Biochemist: A phenylalanine on a helix near the start of the target sits in this site, with nonpolar neighbours beside it and a strand close by. The target is a Uma2 family endonuclease from Methylococcaceae, possibly just one domain, and the binder is a nanobody.

The target sequence is: MRLTHFLSALVFGKAIVSVQNPLQLGDLSEPEPDFTLLKPNADFYCSRHPNANDVLLLIEVADSSLSFDQNQKLRLYATHNIPEYWLMNLNDPCVEIYRQPHGDCYGEKTALRVGDSITLSQLDQITINIADIL

The starting nanobody is: QVQLVESGGGLVQAGGSLRLSCAASGSISSFSVAGWYRQAPGKQRELVAAIFRSGTTNYADSVKGRFTISRDNAKNTVYLQMNSLKPGDTAVYYCNLYKLGAYYDIDYWGQGTQVTVSS

Structure prediction before any mutation:
């Protein structure tokens, strides 16, 4: 999977990188996000699926930010208080950064492009250049 | 193609220092991550240190405070300053450069340099 090496090196010893694995969101939802950065866990979530409280960052990769499926995912993640959500649009190359979940939406949205950088909200010593992930 | 050549390894007594260098045959400025990995006999290769174009660095817990990674884009070289060496640091050290490609990740590795720390 693209980005697995990058993310693994970036957060080694600080978070667990999960790739297309189940995330338990309430009783009725178990999405498989493209990437999730999870809080450290001794058995690497072998004994249970991670839940919303384990998530530091959730990343979905798409070729469009306007699909019905992507809109449903955004509401799902906000409803379950995922603290930072990224929608990576590979075709209009940008990263939409969502923070401050409240109800079924996020109070903050920023679109970043090549040339921009961002510091993770839940891992405050990690800065990423957008050029490195698009 | 970029070729990576490590140097600066060798035999050193515990408590000593070494500086590893990784010379690239081409520009390193386009690579998003430069890293040093190590592999001891009978063990899997493990990340030691990484430096990102953003300036973010990450270190294995076992080397924090003792090792420092840096990159010099003008010289196309990545360094690992290794201080307060311990016998447990004995391994082959590999340089790595990584970036996203259009269809697949672009990932280059050096041939490795041996570091041996005697007690």
């Amino acid at each position: 999977m693209r980005l697995t090496h990058f993310l693994s090196a970036l957060v080694f010893g600080k978070a667990i990188v999960s790739v297309q694995n189940p995330l338990q969101l309430g009783d009725l939802s178990e999405p498989e996000p493209d990437f999730t950065l999870l809080k450290p866990n001794a058995d690497f979530y072998c004994s249970r699926h991670p839940n919303a409280n384990d998530v530091l960052l959730l990343i979905e990769v798409a070729d469009s930010s306007l699909s019905f499926d992507q809109n449903q995912k955004l509401r799902l993640y906000a409803t379950h208080n995922i603290p930072e959500y990224w929608l990576m649009n590979l075709n209009d190359p940008c990263v939409e950064i969502y923070r401050q979940p409240h109800g079924d939406c996020y109070g903050e949205k920023t679109a970043l492009r090549v040339g921009d950088s961002i510091t993770l909200s839940q891992l405050d010593q990690i800065t990423i250049n957008i050029a490195d992930i698009l | 193609q970029v070729q990576l050549v490590e140097s600066g390894g060798g035999l050193v007594q515990a408590g000593g220092s070494l500086r590893l260098s990784c010379a690239a045959s081409g520009s390193i400025s386009s690579f998003s991550v430069a890293g040093w990995y190590r592999q001891a006999p009978g063990k899997q290769r493990e990340l030691v240190a990484a430096i990102f174009r953003s300036g973010t660095t990450n270190y294995a817990d076992s080397v924090k405070g003792r090792f420092t990674i840096s990159r010099d884009n003008a010289k196309n070289t990545v360094y690992l300053q290794m201080n307060s060496l311990k016998p447990g640091d004995t391994a082959v050290y590999y340089c790595n450069l990584y970036k996203l490609g259009a269809y697949y990740d672009i990932d280059y590795w050096g041939q490795g340099t041996q570091v041996t720390v005697s007690s």

Structural biologist: All structures here are computed, and each change in binding reflects a model's assessment of the interface, not a measurement. Numbering runs sequentially along each chain, with no antibody scheme. That phenylalanine is the target's Phe6. The baseline is the best design so far, initially the starting one.

Biochemist: The binder's Ser54, in CDR2, hydrogen-bonds to the target's Thr127 backbone and rests against Thr127 and Ile128. What is the verdict on S54H: tighter, looser or the same?

Structural biologist: Much looser, in the prediction. His54 touches the target's Asn129 instead, and the binder's Ser32, Arg53 and Thr56 also lose contacts. The ring probably cannot sit as close to the strand as serine does.

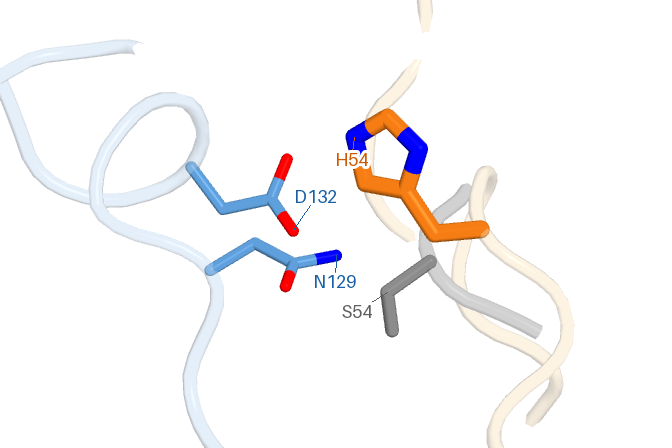
S54H near the target's Asn129 and Asp132, with the old binder overlaid on the new pose, the old side chain gray, the new one orange and target residues blue. Here and below, any dashes link polar atoms that lie close in one sampled model; the text follows the consensus of the predictions, so the two can differ.

Biochemist: The binder's Arg53, in CDR2, forms a salt bridge with the target's Asp132, and its Asn96, in CDR3, hydrogen-bonds to the target's His5. Do R53H and N96Y together make a better binder?

Structural biologist: No, a far worse one is predicted, with no reliable binding geometry. Both substitutions replace polar partners with rings, and their effects cannot be separated.

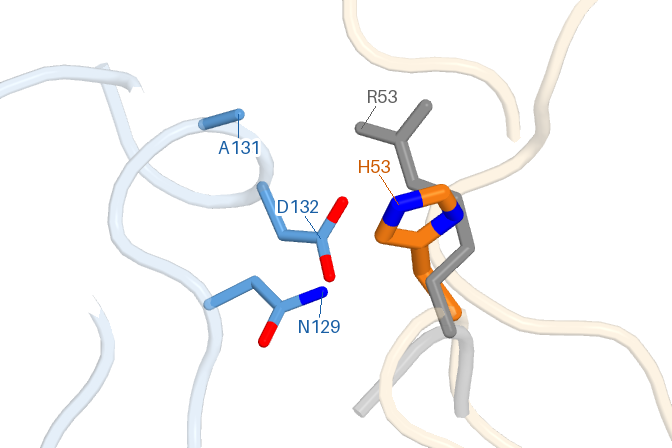
R53H overlaid on the baseline pose, near the target's Asn129, Ala131 and Asp132.

Biochemist: Asp105 in CDR3 only grazes the target's Met1, Arg2 and Leu3. Should I expect D105N to boost binding?

Structural biologist: No, expect a steep decline; the model cannot place this design with confidence. Losing a negative charge near Arg2 may matter, but such faint contacts hardly explain the size of the drop.

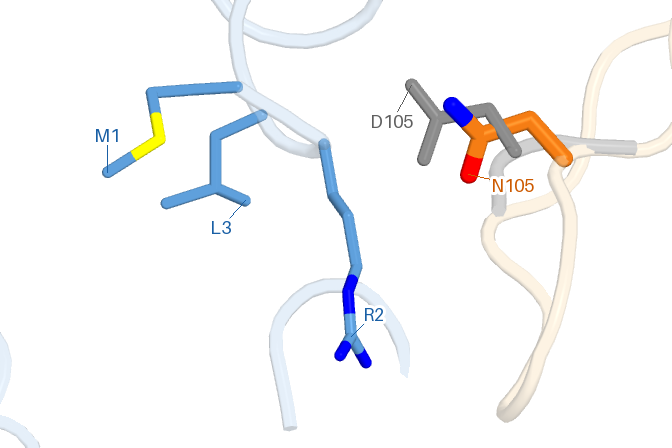
D105N beside the target's Met1, Arg2 and Leu3.

Biochemist: Back to the binder's Arg53, paired with the target's Asp132. Does R53Y alone improve binding, or is it a liability?

Structural biologist: It's a severe predicted liability, leaving the pose uncertain. The salt bridge cannot form, and a rigid ring may fit this polar spot poorly.

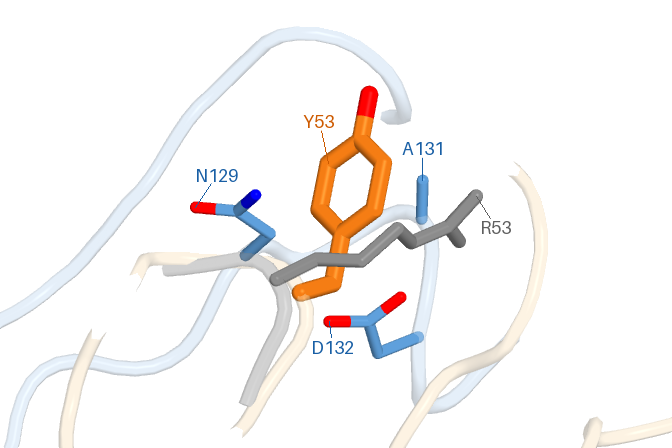
R53Y overlaid on the baseline pose, near the target's Asn129, Ala131 and Asp132.

Biochemist: In CDR2, Phe52 lies against the target's Phe6, Ala9 and Leu10, while Asn58 hydrogen-bonds to the backbone of its Ala9, Leu10 and Phe12. Is binding tighter, looser or unchanged with F52M plus N58Y?

Structural biologist: Far looser, as modelled, and no dependable pose emerges. The design gives up both an aromatic ring on the helix and an amide suited to backbone bonding. Either could be responsible.

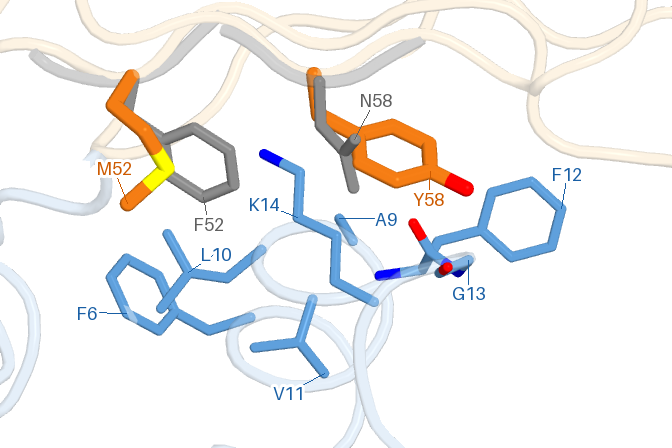
F52M and N58Y overlaid on the baseline pose, along the target's Phe6 and Ala9 through Lys14.

Biochemist: Ser32 in CDR1 touches the target's Phe6 and Asp132, and Thr56 in CDR2 bonds to its Thr127 backbone. Do S32R and T56N give a better binder?

Structural biologist: No, the prediction is much worse, without a trustworthy pose. Arginine may crowd Phe6, or asparagine may suit the strand poorly; this pair cannot tell us which.

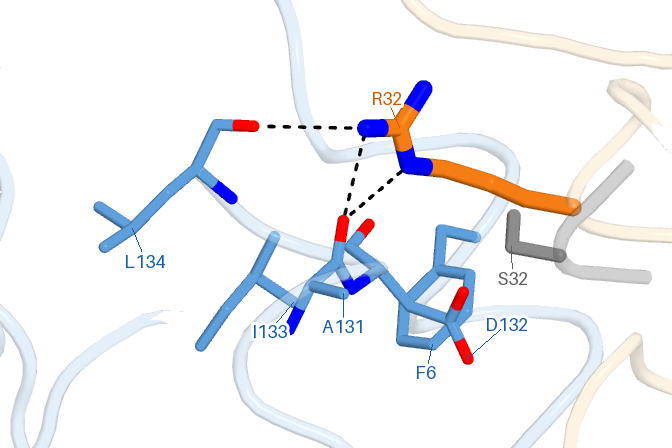
S32R beside the target's Phe6, Ala131, Asp132, Ile133 and Leu134.

Biochemist: Take just the binder's Ser32, against the target's Phe6 and Asp132. Is a boost likely from S32Y?

Structural biologist: No, expect a sharp decline. The model finds no convincing placement, which suggests there is too little room for a large side chain.

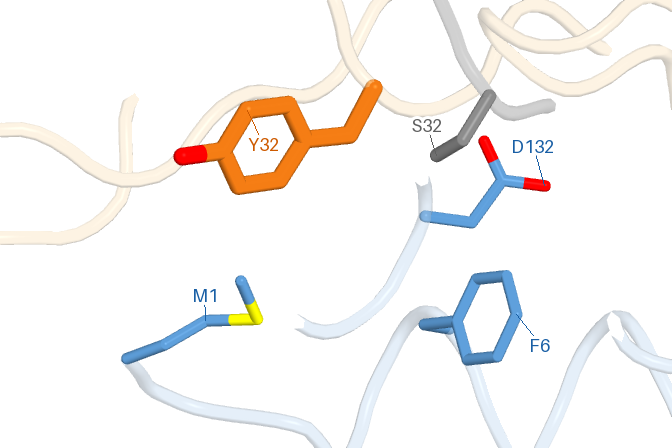
S32Y beside the target's Met1, Phe6 and Asp132.

Biochemist: And the binder's Thr56, with its hydrogen bond to the target's Thr127 backbone: is T56L an improvement or a liability?

Structural biologist: A predicted liability. Leu56 merely brushes the target's Leu10, Gln125, Ile126 and Thr127. The binder's Ser54 loses its hold on the strand, though its Asp105 gains contact with the target's Arg2. Leucine seems to surrender the hydrogen bond without packing well enough to compensate.

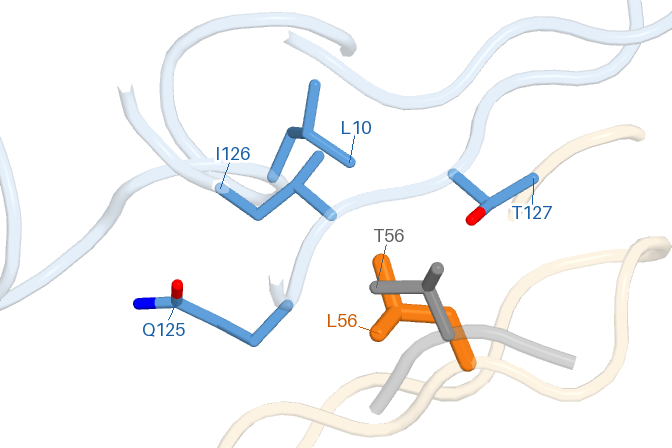
T56L beside the target's Leu10, Gln125, Ile126 and Thr127.

Biochemist: Val33 in CDR1 touches the target's Phe6, while Tyr104 in CDR3 has no consistent target contact. What is the verdict on V33I with Y104F?

Structural biologist: Tighter, the model predicts, so both substitutions enter the baseline. Ile33 still meets Phe6, Phe104 makes no lasting contact, and the binder's framework Leu47 loses contact with the target's Phe12. Isoleucine's extra carbon may fill space against Phe6, but neither substitution can be credited alone.

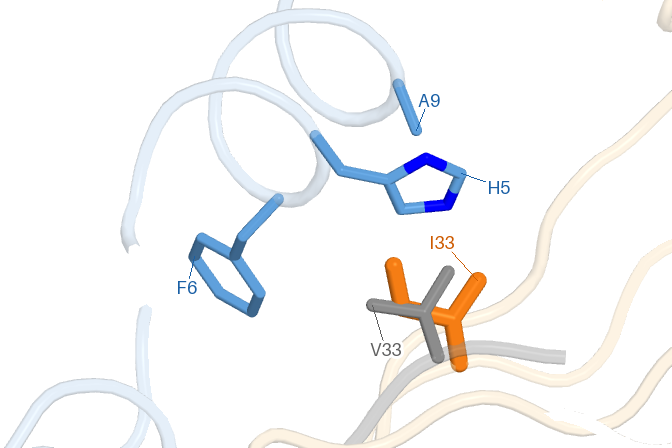
V33I beside the target's His5, Phe6 and Ala9.

Biochemist: The binder's Phe52 covers the target's Phe6, Ala9 and Leu10. Does F52Y make a better binder?

Structural biologist: No, a much worse one by prediction, with no settled pose. The only addition is a hydroxyl, which probably finds neither room nor a partner on that nonpolar patch.

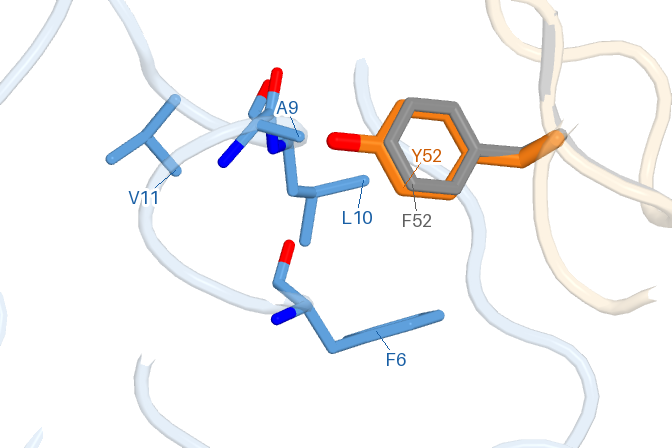
F52Y overlaid on the baseline pose, near the target's Phe6, Ala9, Leu10 and Val11.

Biochemist: The binder's Asp105 now lightly touches the target's Arg2 and His5. Should I expect D105S to help?

Structural biologist: No, expect a decline. Ser105 holds no steady contact with the target. Asparagine and serine both remove the charge, so attraction to Arg2 is a plausible, unproven explanation.

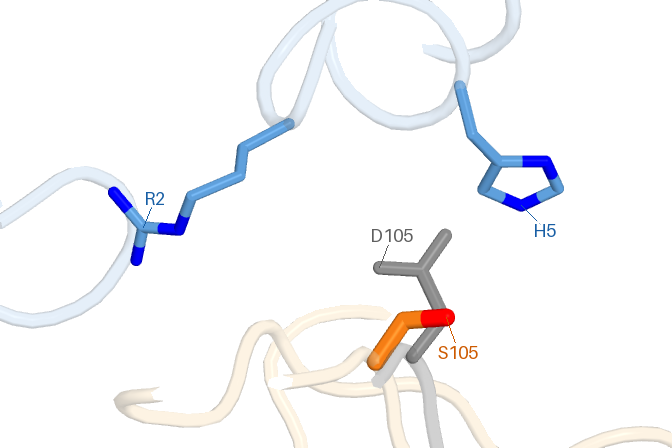
D105S near the target's Arg2 and His5.

Biochemist: In this baseline, the binder's Thr56 rests on the target's Ile126 and still bonds to its Thr127 backbone. Does T56F improve binding, or is it a liability?

Structural biologist: It improves predicted binding and joins the baseline. Phe56 lies against the target's Leu10, Gln125 and Ile126. The binder's Leu47 regains the target's Phe12, although its Lys64 comes near the like-charged target Lys14. The broad ring apparently spans helix and strand well enough to repay the lost hydrogen bond, which leucine does not.

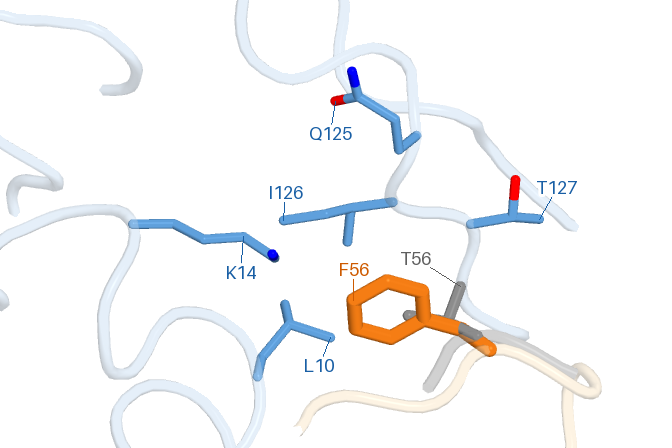
T56F among the target's Leu10, Lys14, Gln125, Ile126 and Thr127.

Biochemist: Tyr98 in CDR3 sits against the target's His5 and Phe6. Tighter, looser or the same with Y98F?

Structural biologist: About the same in the model, so the baseline keeps tyrosine. Phe98 makes the same contacts, suggesting that the ring does the work and the hydroxyl adds little.

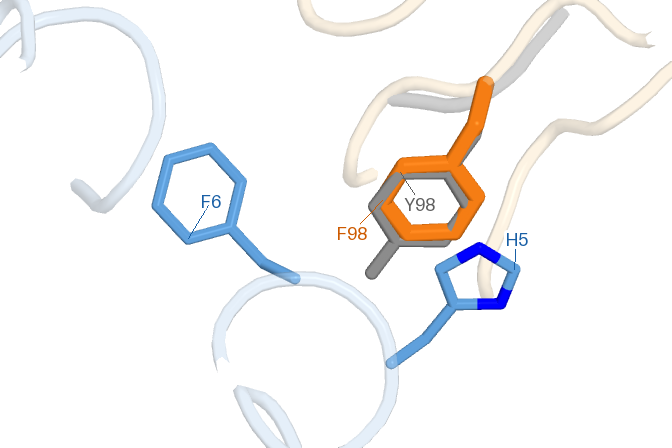
Y98F beside the target's His5 and Phe6.

Biochemist: The binder's Ser32 still touches the target's Phe6 and Asp132, and now hydrogen-bonds to the latter. Does S32A make a better binder?

Structural biologist: No, it's predicted to be essentially no different, and serine stays. Ala32 keeps both contacts without the hydrogen bond, while the backbone of the binder's Gly101 gains a bond to the target's Arg2. Small size seems to matter more than the hydroxyl.

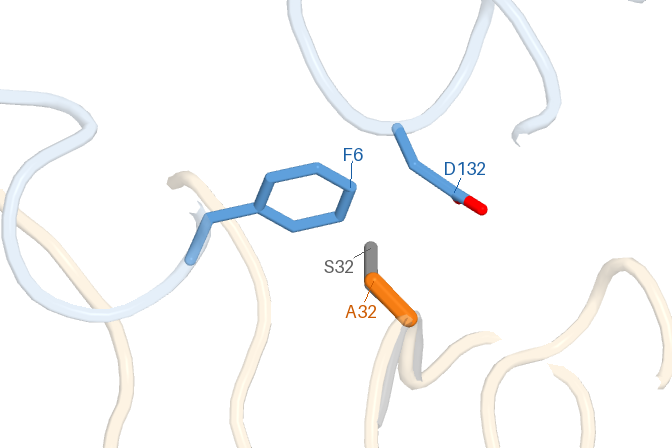
S32A beside the target's Phe6 and Asp132.

Biochemist: Leu100 in CDR3 nestles against the target's Arg2 and Ile133. Should I expect a boost from L100Y?

Structural biologist: No, expect a decline. Yet Tyr100 keeps those contacts and adds the target's Leu3, Asp132 and Leu134. The target's Arg2 also gains a hydrogen bond from the binder's Gly101 backbone and a salt bridge with its Asp105. The contacts don't explain this result; touching more is no guarantee of a better fit.

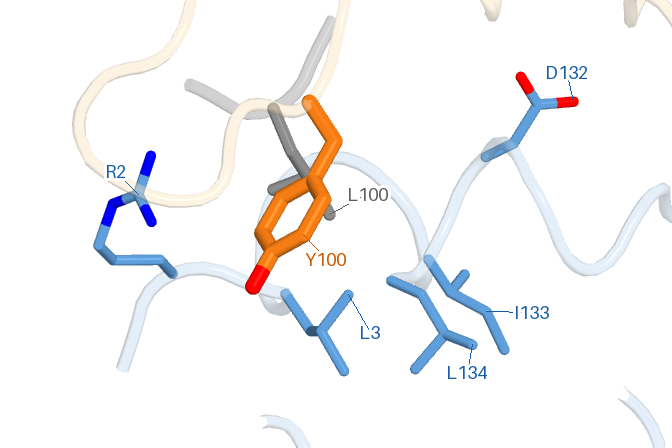
L100Y among the target's Arg2, Leu3, Asp132, Ile133 and Leu134.

Biochemist: Return to the binder's Phe52, on the target's Phe6, Ala9 and Leu10. Does F52M alone improve binding, or is it a liability?

Structural biologist: It's a major liability in the prediction. Met52 retains Ala9 and Leu10 but loses Phe6. Taken with the tyrosine result, this suggests the spot needs an aromatic ring without a polar tip.

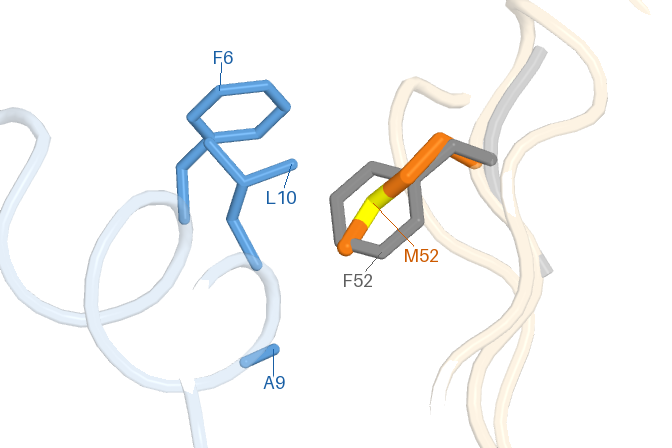
F52M beside the target's Phe6, Ala9 and Leu10.

Biochemist: The binder's Arg53 still has its salt bridge with the target's Asp132. What is the verdict on R53S?

Structural biologist: Tighter, as computed, and it becomes the baseline. Ser53 hydrogen-bonds to the target's Asn129 and Asp132. The salt bridge is dispensable, then. A short polar side chain seems to fit closely where rings may be too bulky.

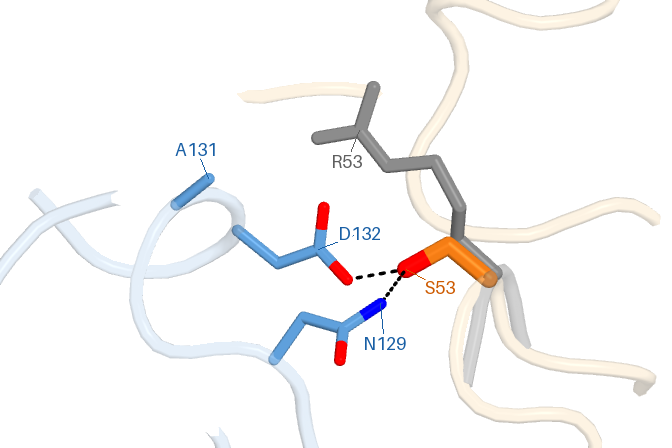
R53S beside the target's Asn129, Ala131 and Asp132.

Biochemist: Which design is best overall?

Structural biologist: That last one, carrying V33I, R53S, T56F and Y104F. It is predicted to bind far better than the start, with a confidently modelled interface.

Its sequence is: QVQLVESGGGLVQAGGSLRLSCAASGSISSFSIAGWYRQAPGKQRELVAAIFSSGFTNYADSVKGRFTISRDNAKNTVYLQMNSLKPGDTAVYYCNLYKLGAYFDIDYWGQGTQVTVSS

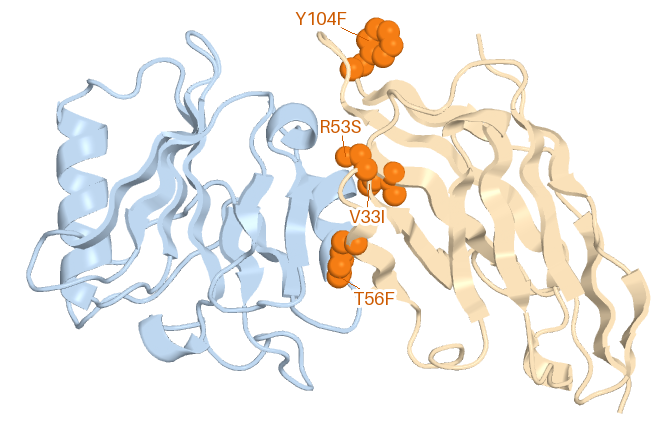
The final complex, with the target pale blue, the binder pale orange and side chains that differ from the start as orange spheres.

Biochemist: So what does this target want from a binder?

Structural biologist: The predictions favor a snug cover for the target's Phe6 helix: the binder's Phe52, a ring at 98, serine or alanine at 32, and Ile33, whose benefit is known only alongside Phe104. They favor Phe56 bridging the target's Leu10 and Ile126, and small hydrogen-bonding serines at 53 and 54, facing its Asn129, Asp132 and Thr127 backbone. They also favor keeping the binder's Leu100 and Asp105 near the target's Arg2. The binder's Asn58 bonds to the target's backbone, though it is never changed alone.

In the binder, they argue against bulk at 32, rings at 53 or 54, methionine or tyrosine at 52, leucine at 56, tyrosine at 100, and losing the charge at 105.